A binder for this site on FliW, a flagellar assembly factor from Thermosipho africanus, has to cover exposed hydrophobic side chains while accommodating the acidic residues around them. Burying nonpolar surface is generally favorable, but burying a charge without a partner is costly. Every structure and binding effect described here is computed rather than measured.

The target sequence: MKYNTRLGEIEINENEIITFEKGIPGFEHLRKFSVISLKDTLPILWLVSLEDENVSLPIIDPWIVDKNYEIEISNEDIKELEIEDKEKVAVWAILTIPSGHPEETTVNLRAPIVINMEKGKGKQIILDTEKYKIKHKLSEFSFQE

The starting nanobody: QWQLVESGGGLVQAGGSLRLSCTASGFISRIVIAGWYRQTAGNEREWVAFIIGSNLIDYADSVEGRFTISRDNAKNTVYLQMNSLKPEDTAVYYCAAWVYNLTTKRLRDYWGQGTPVTVSS

The predicted pose of the binder on its target:
């Protein structure tokens, strides 16, 4: 099926649809998303709403940002997402790119998007740790080499 | 050493045009998010334009319709085409970018040293 988005018109097969049963915080009414790769924006990917053409969230592999990133998914979230094989789980961090201040871009390492790719189920989970923040400036990681 | 280098600044009469360039060098890399900023003496740096990829573009209201940001991936270069220049466009122009290192797979921010632009009336 074809969908209009901020990124243009996209074609999504049914098996590429990710259902967020409770939506995403701030977008609780939006349940159906897809992850879109655009060559020109890699390594940034896009979590695109299939229900609101104005909602496309930039996402990134959190290990690109912080090579020491650690995630532990609670038993409750494992059950909710129906995770049976952790190798079929994708983890993404949402970027916030402020209009007019792209130098202030932040990454949310405390609440990643977790997707069961086998079942097409996603959720933004909040990690039970003090290590990470909702808003890390990307510049915080420029010297981690 | 990795760096962003601006060029193309100078003196121009009002109504004229300049093209600024910002080139990444030092390692195999991709410019992911890039922007142009400007600063006048005694003032804070202000944002002018940014680009994500090739076509996710935004401009400050004061330059929209007169300035065009673009990029050339083969040259790892971001451009700012400045047309219909006004004396109030006089500033030091900086490029800044989030750059993905294709070898280390890390994303880092970099700023150029700045290139002065003077628009005479």
């Amino acid at each position: 099926m074809k969908y209009n988005t901020r990124l243009g018109e996209i074609e999504i097969n049914e098996n590429e649809i990710i259902t967020f049963e409770k939506g995403i915080p701030g977008f609780e009414h939006l349940r159906k998303f897809s992850v879109i790769s655009l060559k020109d924006t890699l390594p940034i990917l896009w979590l695109v709403s299939l229900e609101d053409e104005n909602v496309s969230l930039p996402i990134i592999d959190p290990w690109i940002v912080d090579k020491n990133y650690e995630i532990e998914i609670s038993n409750e979230d494992i059950k909710e997402l129906e995770i049976e094989d952790k190798e079929k789980v994708a983890v993404w961090a949402i970027l916030t790119i402020p209009s007019g201040h792209p130098e202030e871009t932040t990454v949310n390492l405390r609440a990643p998007i977790v997707i069961n790719m086998e079942k097409g189920k996603g959720k933004q989970i909040i990690l039970d740790t003090e290590k990470y923040k909702i808003k890390h400036k990307l510049s915080e990681f420029s010297f981690q080499e | 050493q990795w760096q962003l280098v601006e060029s193309g600044g100078g003196l121009v009469q009002a109504g004229g045009s300049l093209r600024l360039s910002c080139t990444a060098s030092g390692f195999i890399s991709r410019i992911v998010i890039a922007g142009w900023y400007r600063q006048t003496a005694g003032n804070e740096r202000e944002w002018v334009a940014f680009i994500i990829g090739s076509n996710l573009i935004d401009y400050a209201d004061s330059v929209e319709g007169r300035f065009t940001i673009s990029r050339d991936n083969a040259k790892n270069t971001v451009y700012l085409q400045m047309n219909s220049l006004k004396p109030e466009d006089t500033a030091v122009y900086y490029c800044a970018a989030w750059v993905y290192n294709l070898t280390t797979k890390r994303l880092r921010d970099y700023w150029g040293q700045g290139t002065p632009v003077t628009v005479s009336s």

Residues are numbered sequentially along each chain, not by an antibody scheme. All mutations are in the binder. Each candidate is built on and compared with the current lead, initially the starting nanobody, and its mutations carry forward only if it takes over that role.

After Ser54His in CDR2 and Leu107Ser in CDR3, does the nanobody bind more or less tightly? Less tightly, the prediction says. In the lead, Ser54 hydrogen-bonds to target Asp40, and Leu107 grazes target Ile60, Ile64 and Leu138. Serine may suit that nonpolar patch poorly, but the candidate cannot be placed reliably, and either mutation could be responsible.

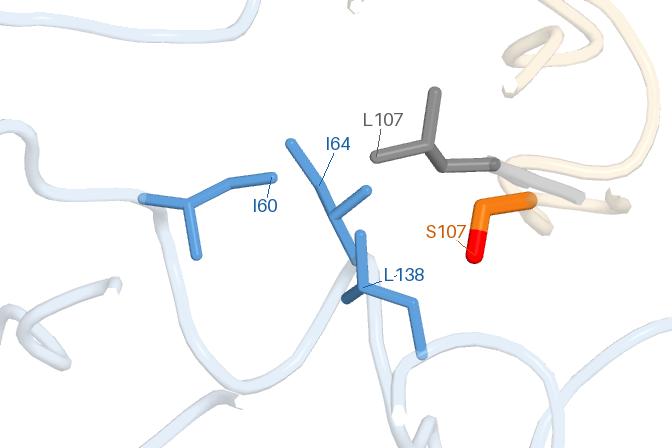
Leu107Ser is shown near target Ile60, Ile64 and Leu138, with the old side chain gray, the new one orange and target residues blue. These views use one predicted model apiece and draw its polar contacts as dashes; the discussion ignores those that don't recur across predictions.

What would you expect from Leu56Ile in CDR2 with Trp98His, Tyr100Phe and Leu107Ile in CDR3? Binding is predicted to weaken. The lead's Leu56 rests on target Leu7 and Trp46, its Trp98 on target Leu138 and Ser139, and its Tyr100 on target Pro43 and Ile64. Trading the broad indole for a smaller, more polar ring is the sharpest chemical change, though the new binding geometry is too uncertain to assign a cause.

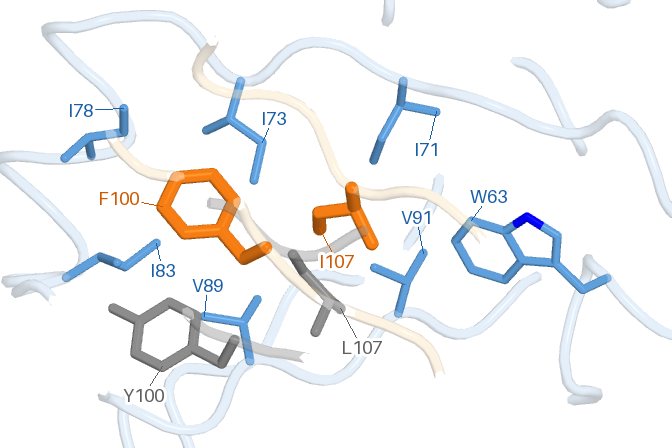
Leu107Ile and Tyr100Phe are shown with target Trp63, Ile71, Ile73 and nearby residues, the old binder overlaid on the new pose.

Up, down or flat: where does binding go after Trp98Val and Lys105Leu in CDR3? Flat, as modelled. Val98 keeps tryptophan's contact with target Leu138 but not Ser139, while Leu105, like the lysine, only brushes target Ile64. New hydrogen bonds elsewhere, including one from binder Asn73 to target Asp40, may offset the lost packing.

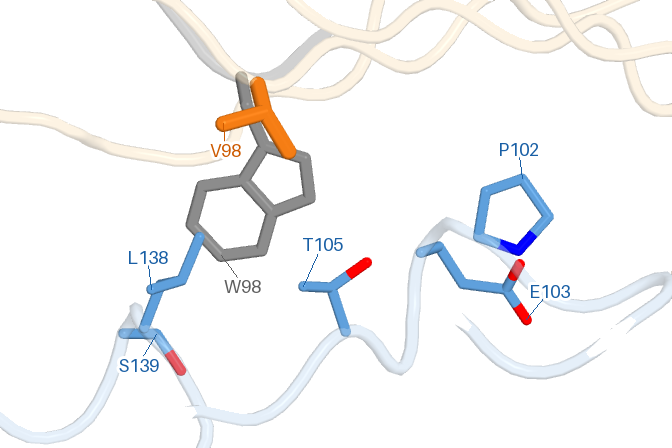
Trp98Val is shown with target Pro102, Glu103, Thr105, Leu138 and Ser139.

Are Asn55Arg in CDR2 and Asp109Phe in CDR3 worth making? Probably, yes: a large gain in binding is predicted. Asn55 has no steady partner, whereas the longer arginine hydrogen-bonds to the backbone of target Leu7 and lies against target Leu38. Phe109 gives up aspartate's hydrogen bond to target Ser142 and packs against target Pro102 and Glu103. Both mutations add contact and make the binder less negative near an acidic surface, so either or both may supply the gain. This candidate becomes the current lead.

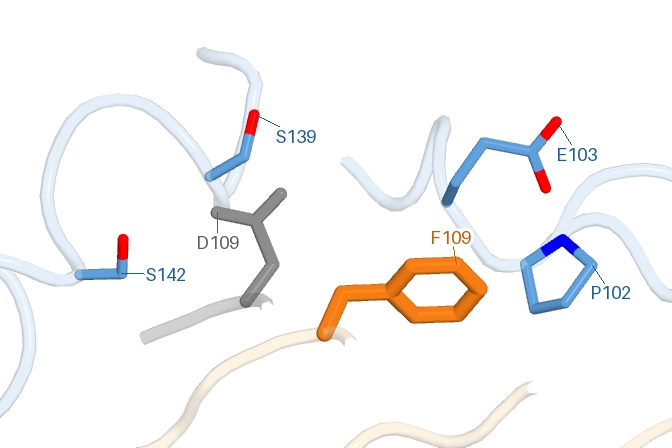
Asp109Phe is shown with target Pro102, Glu103, Ser139 and Ser142.

What is the net effect of Ser54Asp and Leu107Ile? Essentially none on predicted binding. Ile107 settles against target Leu138, which leucine only skims. Asp54 keeps a backbone hydrogen bond to target Asp40, but loses serine's side-chain bond and brings two negative charges together. A packing benefit and an electrostatic cost may cancel.

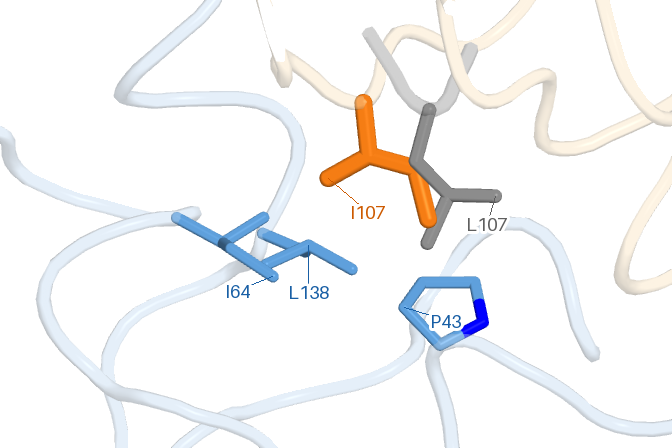
Leu107Ile is shown with target Pro43, Ile64 and Leu138.

With Ser54Asp, Ile57Thr, Tyr100Phe and Leu107Ile together, is binding tighter or looser? Tighter, by prediction. Phe100 contacts target Pro43 and Ile64, where the lead's tyrosine engages only Pro43, and Ile107 again meets target Leu138. Asp54 lies against target Asp40, which now forms a salt bridge with binder Arg55. Position 57 in CDR2 has no steady contact before or after. Only Ile57Thr and Tyr100Phe distinguish this candidate from the previous one, and the contacts hint at the less polar ring without excluding an indirect role for threonine. All four mutations enter the current lead.

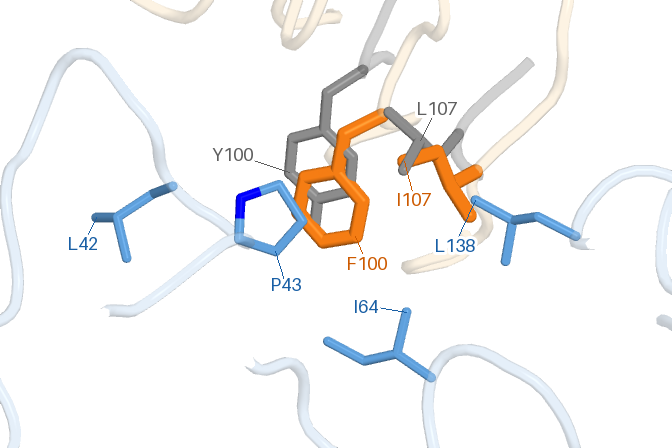
Tyr100Phe and Leu107Ile are shown with target Leu42, Pro43, Ile64 and Leu138.

What should the reversions Phe100Tyr and Ile107Leu do to binding? They are predicted to weaken it. Tyrosine keeps the contacts with target Pro43 and Ile64, so reaching Ile64 cannot be the whole explanation for the earlier gain. Leucine slips back to a glancing contact with target Leu138. The result supports Phe100 and Ile107 as a pair without separating them.

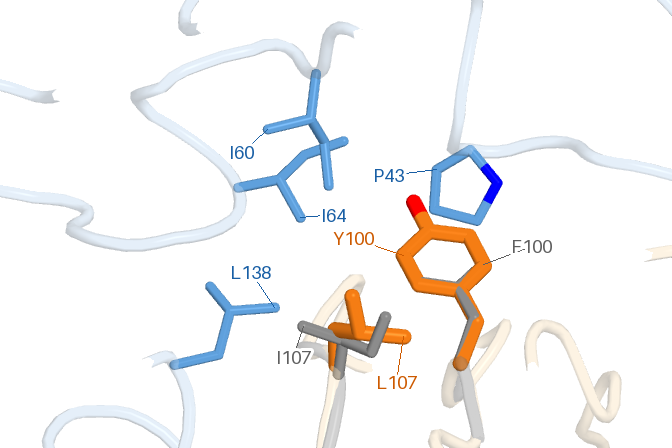
Phe100Tyr and Ile107Leu are shown with target Pro43, Ile60, Ile64 and Leu138.

Is binding up, down or flat after Arg55Trp in CDR2 and Arg106Gly in CDR3? Far down, in the prediction. Trp55 lies against target Arg6, Leu7 and Leu38, but forfeits arginine's hydrogen bond to the Leu7 backbone and its salt bridge with target Asp40. Gly106 loses light contacts that include target Glu145, and may loosen the loop. Removing two positive charges near acidic residues plausibly costs more than the indole returns.

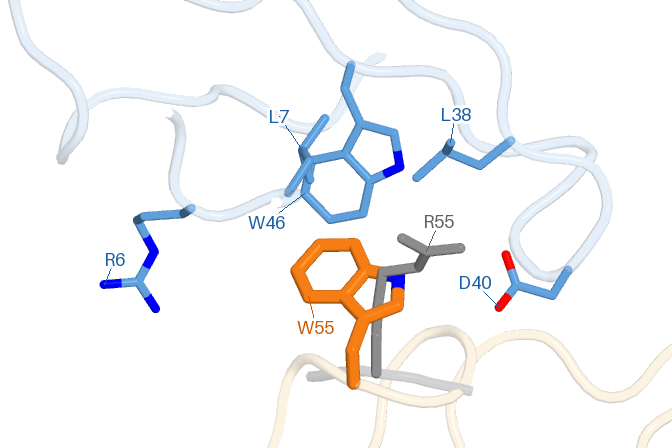
Arg55Trp is shown with target Arg6, Leu7, Leu38, Asp40 and Trp46.

Would Val32Lys in CDR1 and Phe50Met in CDR2 pay off? Probably not; predicted binding falls steeply. Val32 sits on target Pro43 and Ile44, and Phe50 on target Pro102. No dependable arrangement emerges for the candidate, but lysine would bring charge onto a nonpolar patch, and methionine would replace a flat ring with a flexible chain.

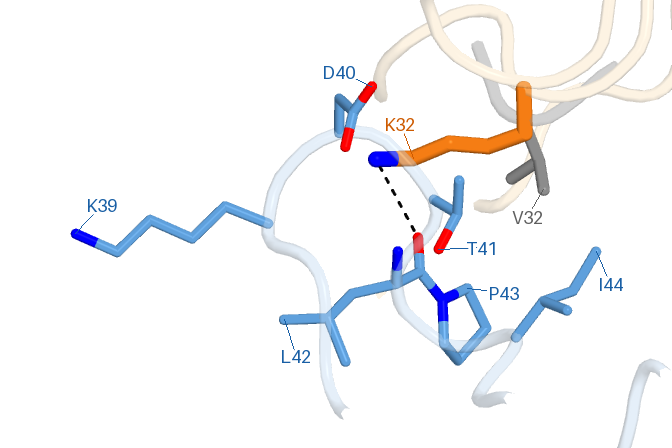
Val32Lys is shown with the target stretch from Lys39 to Ile44.

What is the net result of Arg106Leu and Phe109Tyr? A loss in computed binding. Leu106 retains only a faint contact with target Ile64, giving up arginine's reach toward Glu145 and other target residues. Tyr109 meets target Glu103 just as phenylalanine does, while binder Ile107 loses its packing with target Leu138. The missing charge, the added hydroxyl or the looser neighboring contact could each contribute.

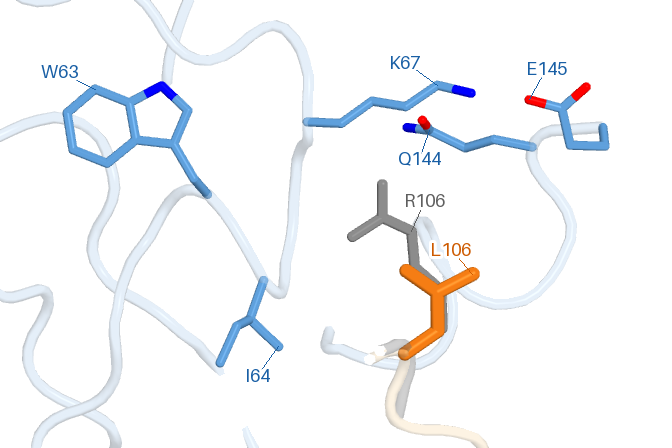
Arg106Leu is shown with target Trp63, Ile64, Lys67, Gln144 and Glu145.

After Asp58Tyr in CDR2 and Lys105Arg in CDR3, does the nanobody hold on more or less firmly? More firmly, as modelled. Tyr58 exchanges a hydrogen bond to target Ser99 for a light touch on target Arg6, and Arg105 brushes target Ile64 as lysine does. Binder Phe50 gains contact with target Ile97. Shedding a negative charge may help, but the mutated residues' own contacts do not explain the gain. Both mutations join the current lead.

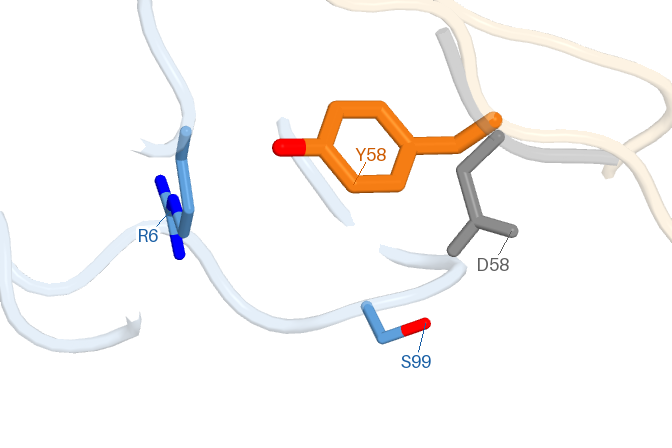
Asp58Tyr is shown with target Arg6 and Ser99.

What do you expect Val32Trp and Trp98Met to do? The prediction is much weaker binding. In the current lead, Trp98 hydrogen-bonds to the backbone of target Pro102 and spans target Glu103, Thr105, Leu138 and Ser139. A methionine side chain cannot donate such a bond, and tryptophan may be too bulky for valine's place on target Pro43 and Ile44. Without a trustworthy model of the complex, both explanations remain tentative.

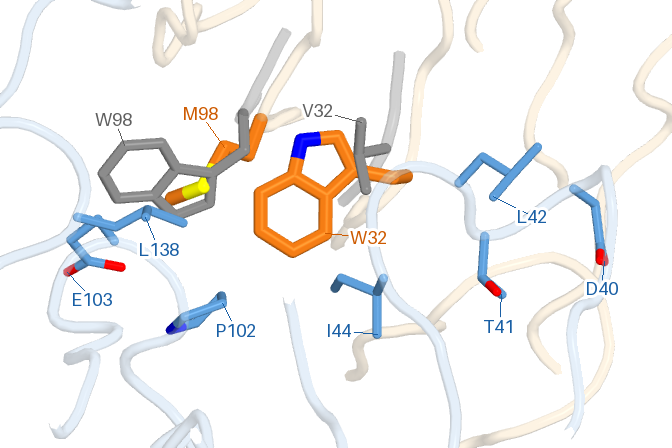
Trp98Met and Val32Trp are shown with target residues including Leu42, Ile44, Pro102, Glu103 and Leu138.

Up, down or flat after Asp54Asn, Tyr58Glu, Trp98Thr and Arg105Ile? Predicted binding goes sharply down. Asn54 removes the like-charge pairing with target Asp40, Glu58 hydrogen-bonds to target Ser99 and the Gly100 backbone, and Ile105 packs against target Ile64. Thr98, however, reduces tryptophan's broad network to a slight touch on target Leu138. That loss and the renewed negative charge at 58 are plausible causes, although valine is tolerated at 98 in an earlier background.

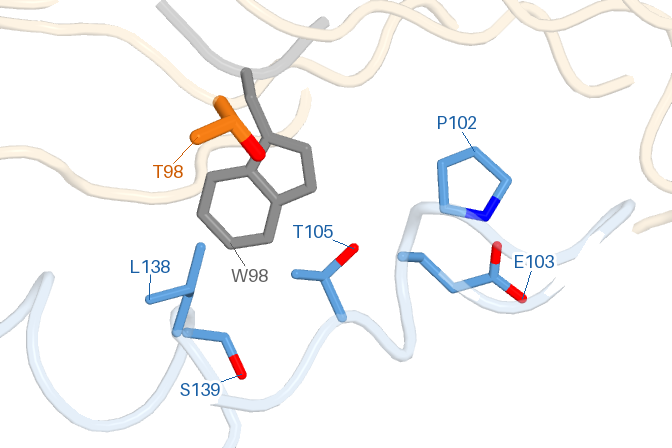
Trp98Thr is shown with target Pro102, Glu103, Thr105, Leu138 and Ser139.

Is it worth combining Val32Met, Phe50Asn, Arg55Ile and Ile107Ser? Probably not; a large drop in binding is expected. Small polar residues replace the side chains covering target Ile97, Pro102 and Leu138, isoleucine cannot form the salt bridge with target Asp40, and methionine lengthens the side chain facing target Pro43 and Ile44. The candidate's placement is unresolved, and the damage may well be shared.

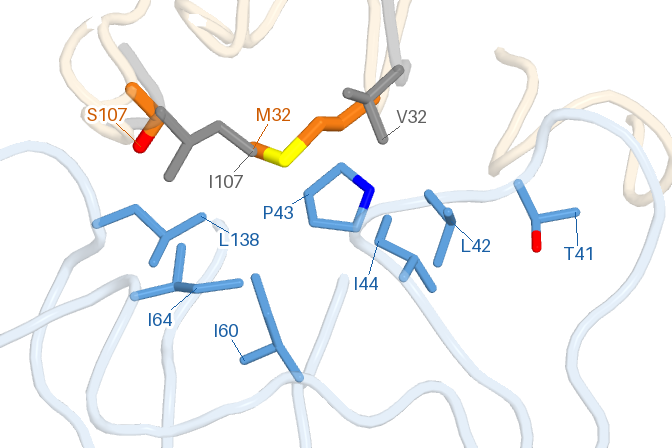
Val32Met and Ile107Ser are shown with target residues including Pro43, Ile44, Ile64 and Leu138.

On balance, what do Arg105Met and Phe109Lys do to binding? They bring a large predicted loss. Arg105 only skims target Ile64, whereas Phe109 rests against target Glu103. Lysine might seem a natural partner for that glutamate, yet no convincing complex results. Since leucine at 105 appears in an earlier neutral candidate, losing the ring at 109 seems the likelier cause.

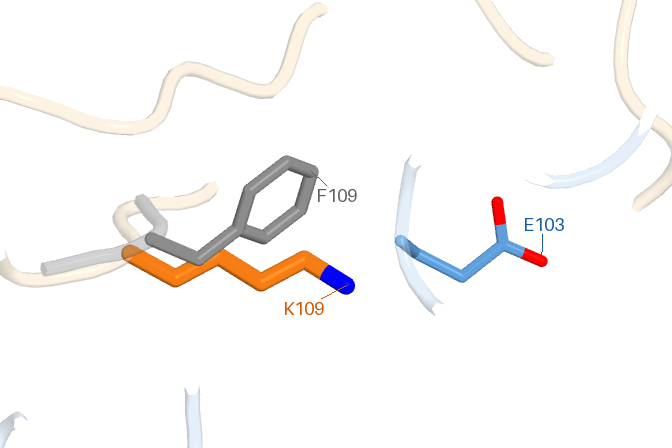
Phe109Lys is shown with target Glu103.

After the reversions Asp54Ser and Arg55Asn, is binding stronger or weaker? Weaker, by prediction. Ser54 hydrogen-bonds to target Asp40 without charge repulsion, but Asn55 loses arginine's hold on target Leu7, Leu38 and Asp40. Arginine's reach and charge appear to outweigh any relief at position 54.

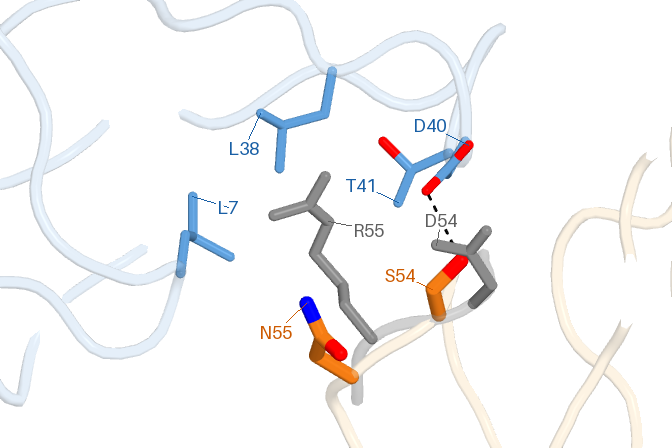
Arg55Asn and Asp54Ser are shown with target Leu7, Leu38, Asp40 and Thr41.

How would you expect Thr103Pro and Ile107Leu in CDR3 to affect binding? They weaken it in the prediction. Binder position 103 has no steady target contact with either residue. Leu107 keeps the packing with target Leu138 this time and adds a backbone hydrogen bond to target Ser142. The contacts do not readily account for the loss, though proline may constrain the loop unfavorably.

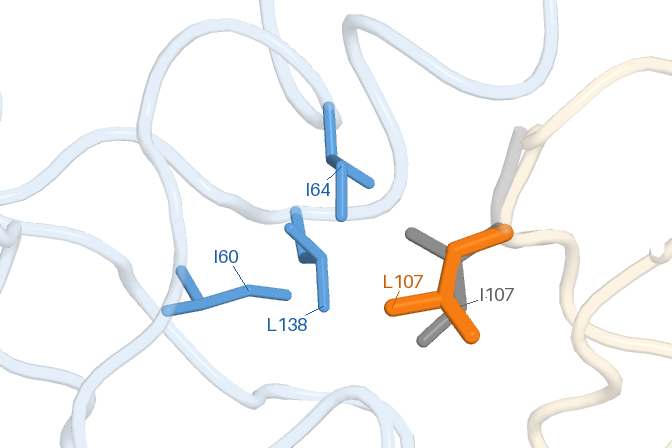
Ile107Leu is shown with target Ile60, Ile64 and Leu138.

The best design overall carries Ser54Asp, Asn55Arg, Ile57Thr, Asp58Tyr, Tyr100Phe, Lys105Arg, Leu107Ile and Asp109Phe. It is predicted to bind far better than the starting nanobody, with a confidently modelled interface.

Its sequence: QWQLVESGGGLVQAGGSLRLSCTASGFISRIVIAGWYRQTAGNEREWVAFIIGDRLTYYADSVEGRFTISRDNAKNTVYLQMNSLKPEDTAVYYCAAWVFNLTTRRIRFYWGQGTPVTVSS

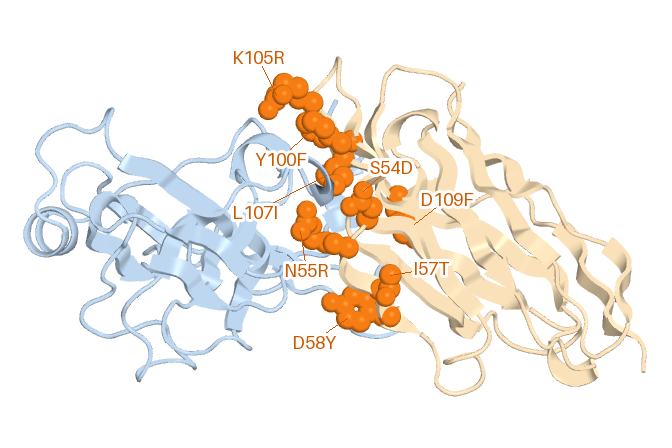
The final complex shows the target in pale blue and the binder in pale orange, with side chains that differ from the start as orange spheres.

Against this target, the predictions favor nonpolar packing bordered by long, positively charged side chains. On the binder, that means a compact valine at 32 for target Pro43 and Ile44, phenylalanine at 50 for target Ile97 and Pro102, and the Phe100 and Ile107 pair for target Pro43, Ile64 and Leu138. Trp98 and Phe109 supply broad aromatic faces around target Glu103. At the edges, binder Arg55 reaches target Asp40 and the Leu7 backbone, while binder Arg106 pairs with target Glu145.

The predictions disfavor candidates with charge or bulk at 32, small polar residues at 50, 98 or 107, lysine at 109, or loss of arginine at 55 or 106. Because the mutations come in groups, each positional preference is an inference. Across those groups, extra hydrogen bonds do not guarantee better predicted binding, and the favored designs preserve hydrophobic coverage while giving the target's Asp40 and Glu145 a charged partner.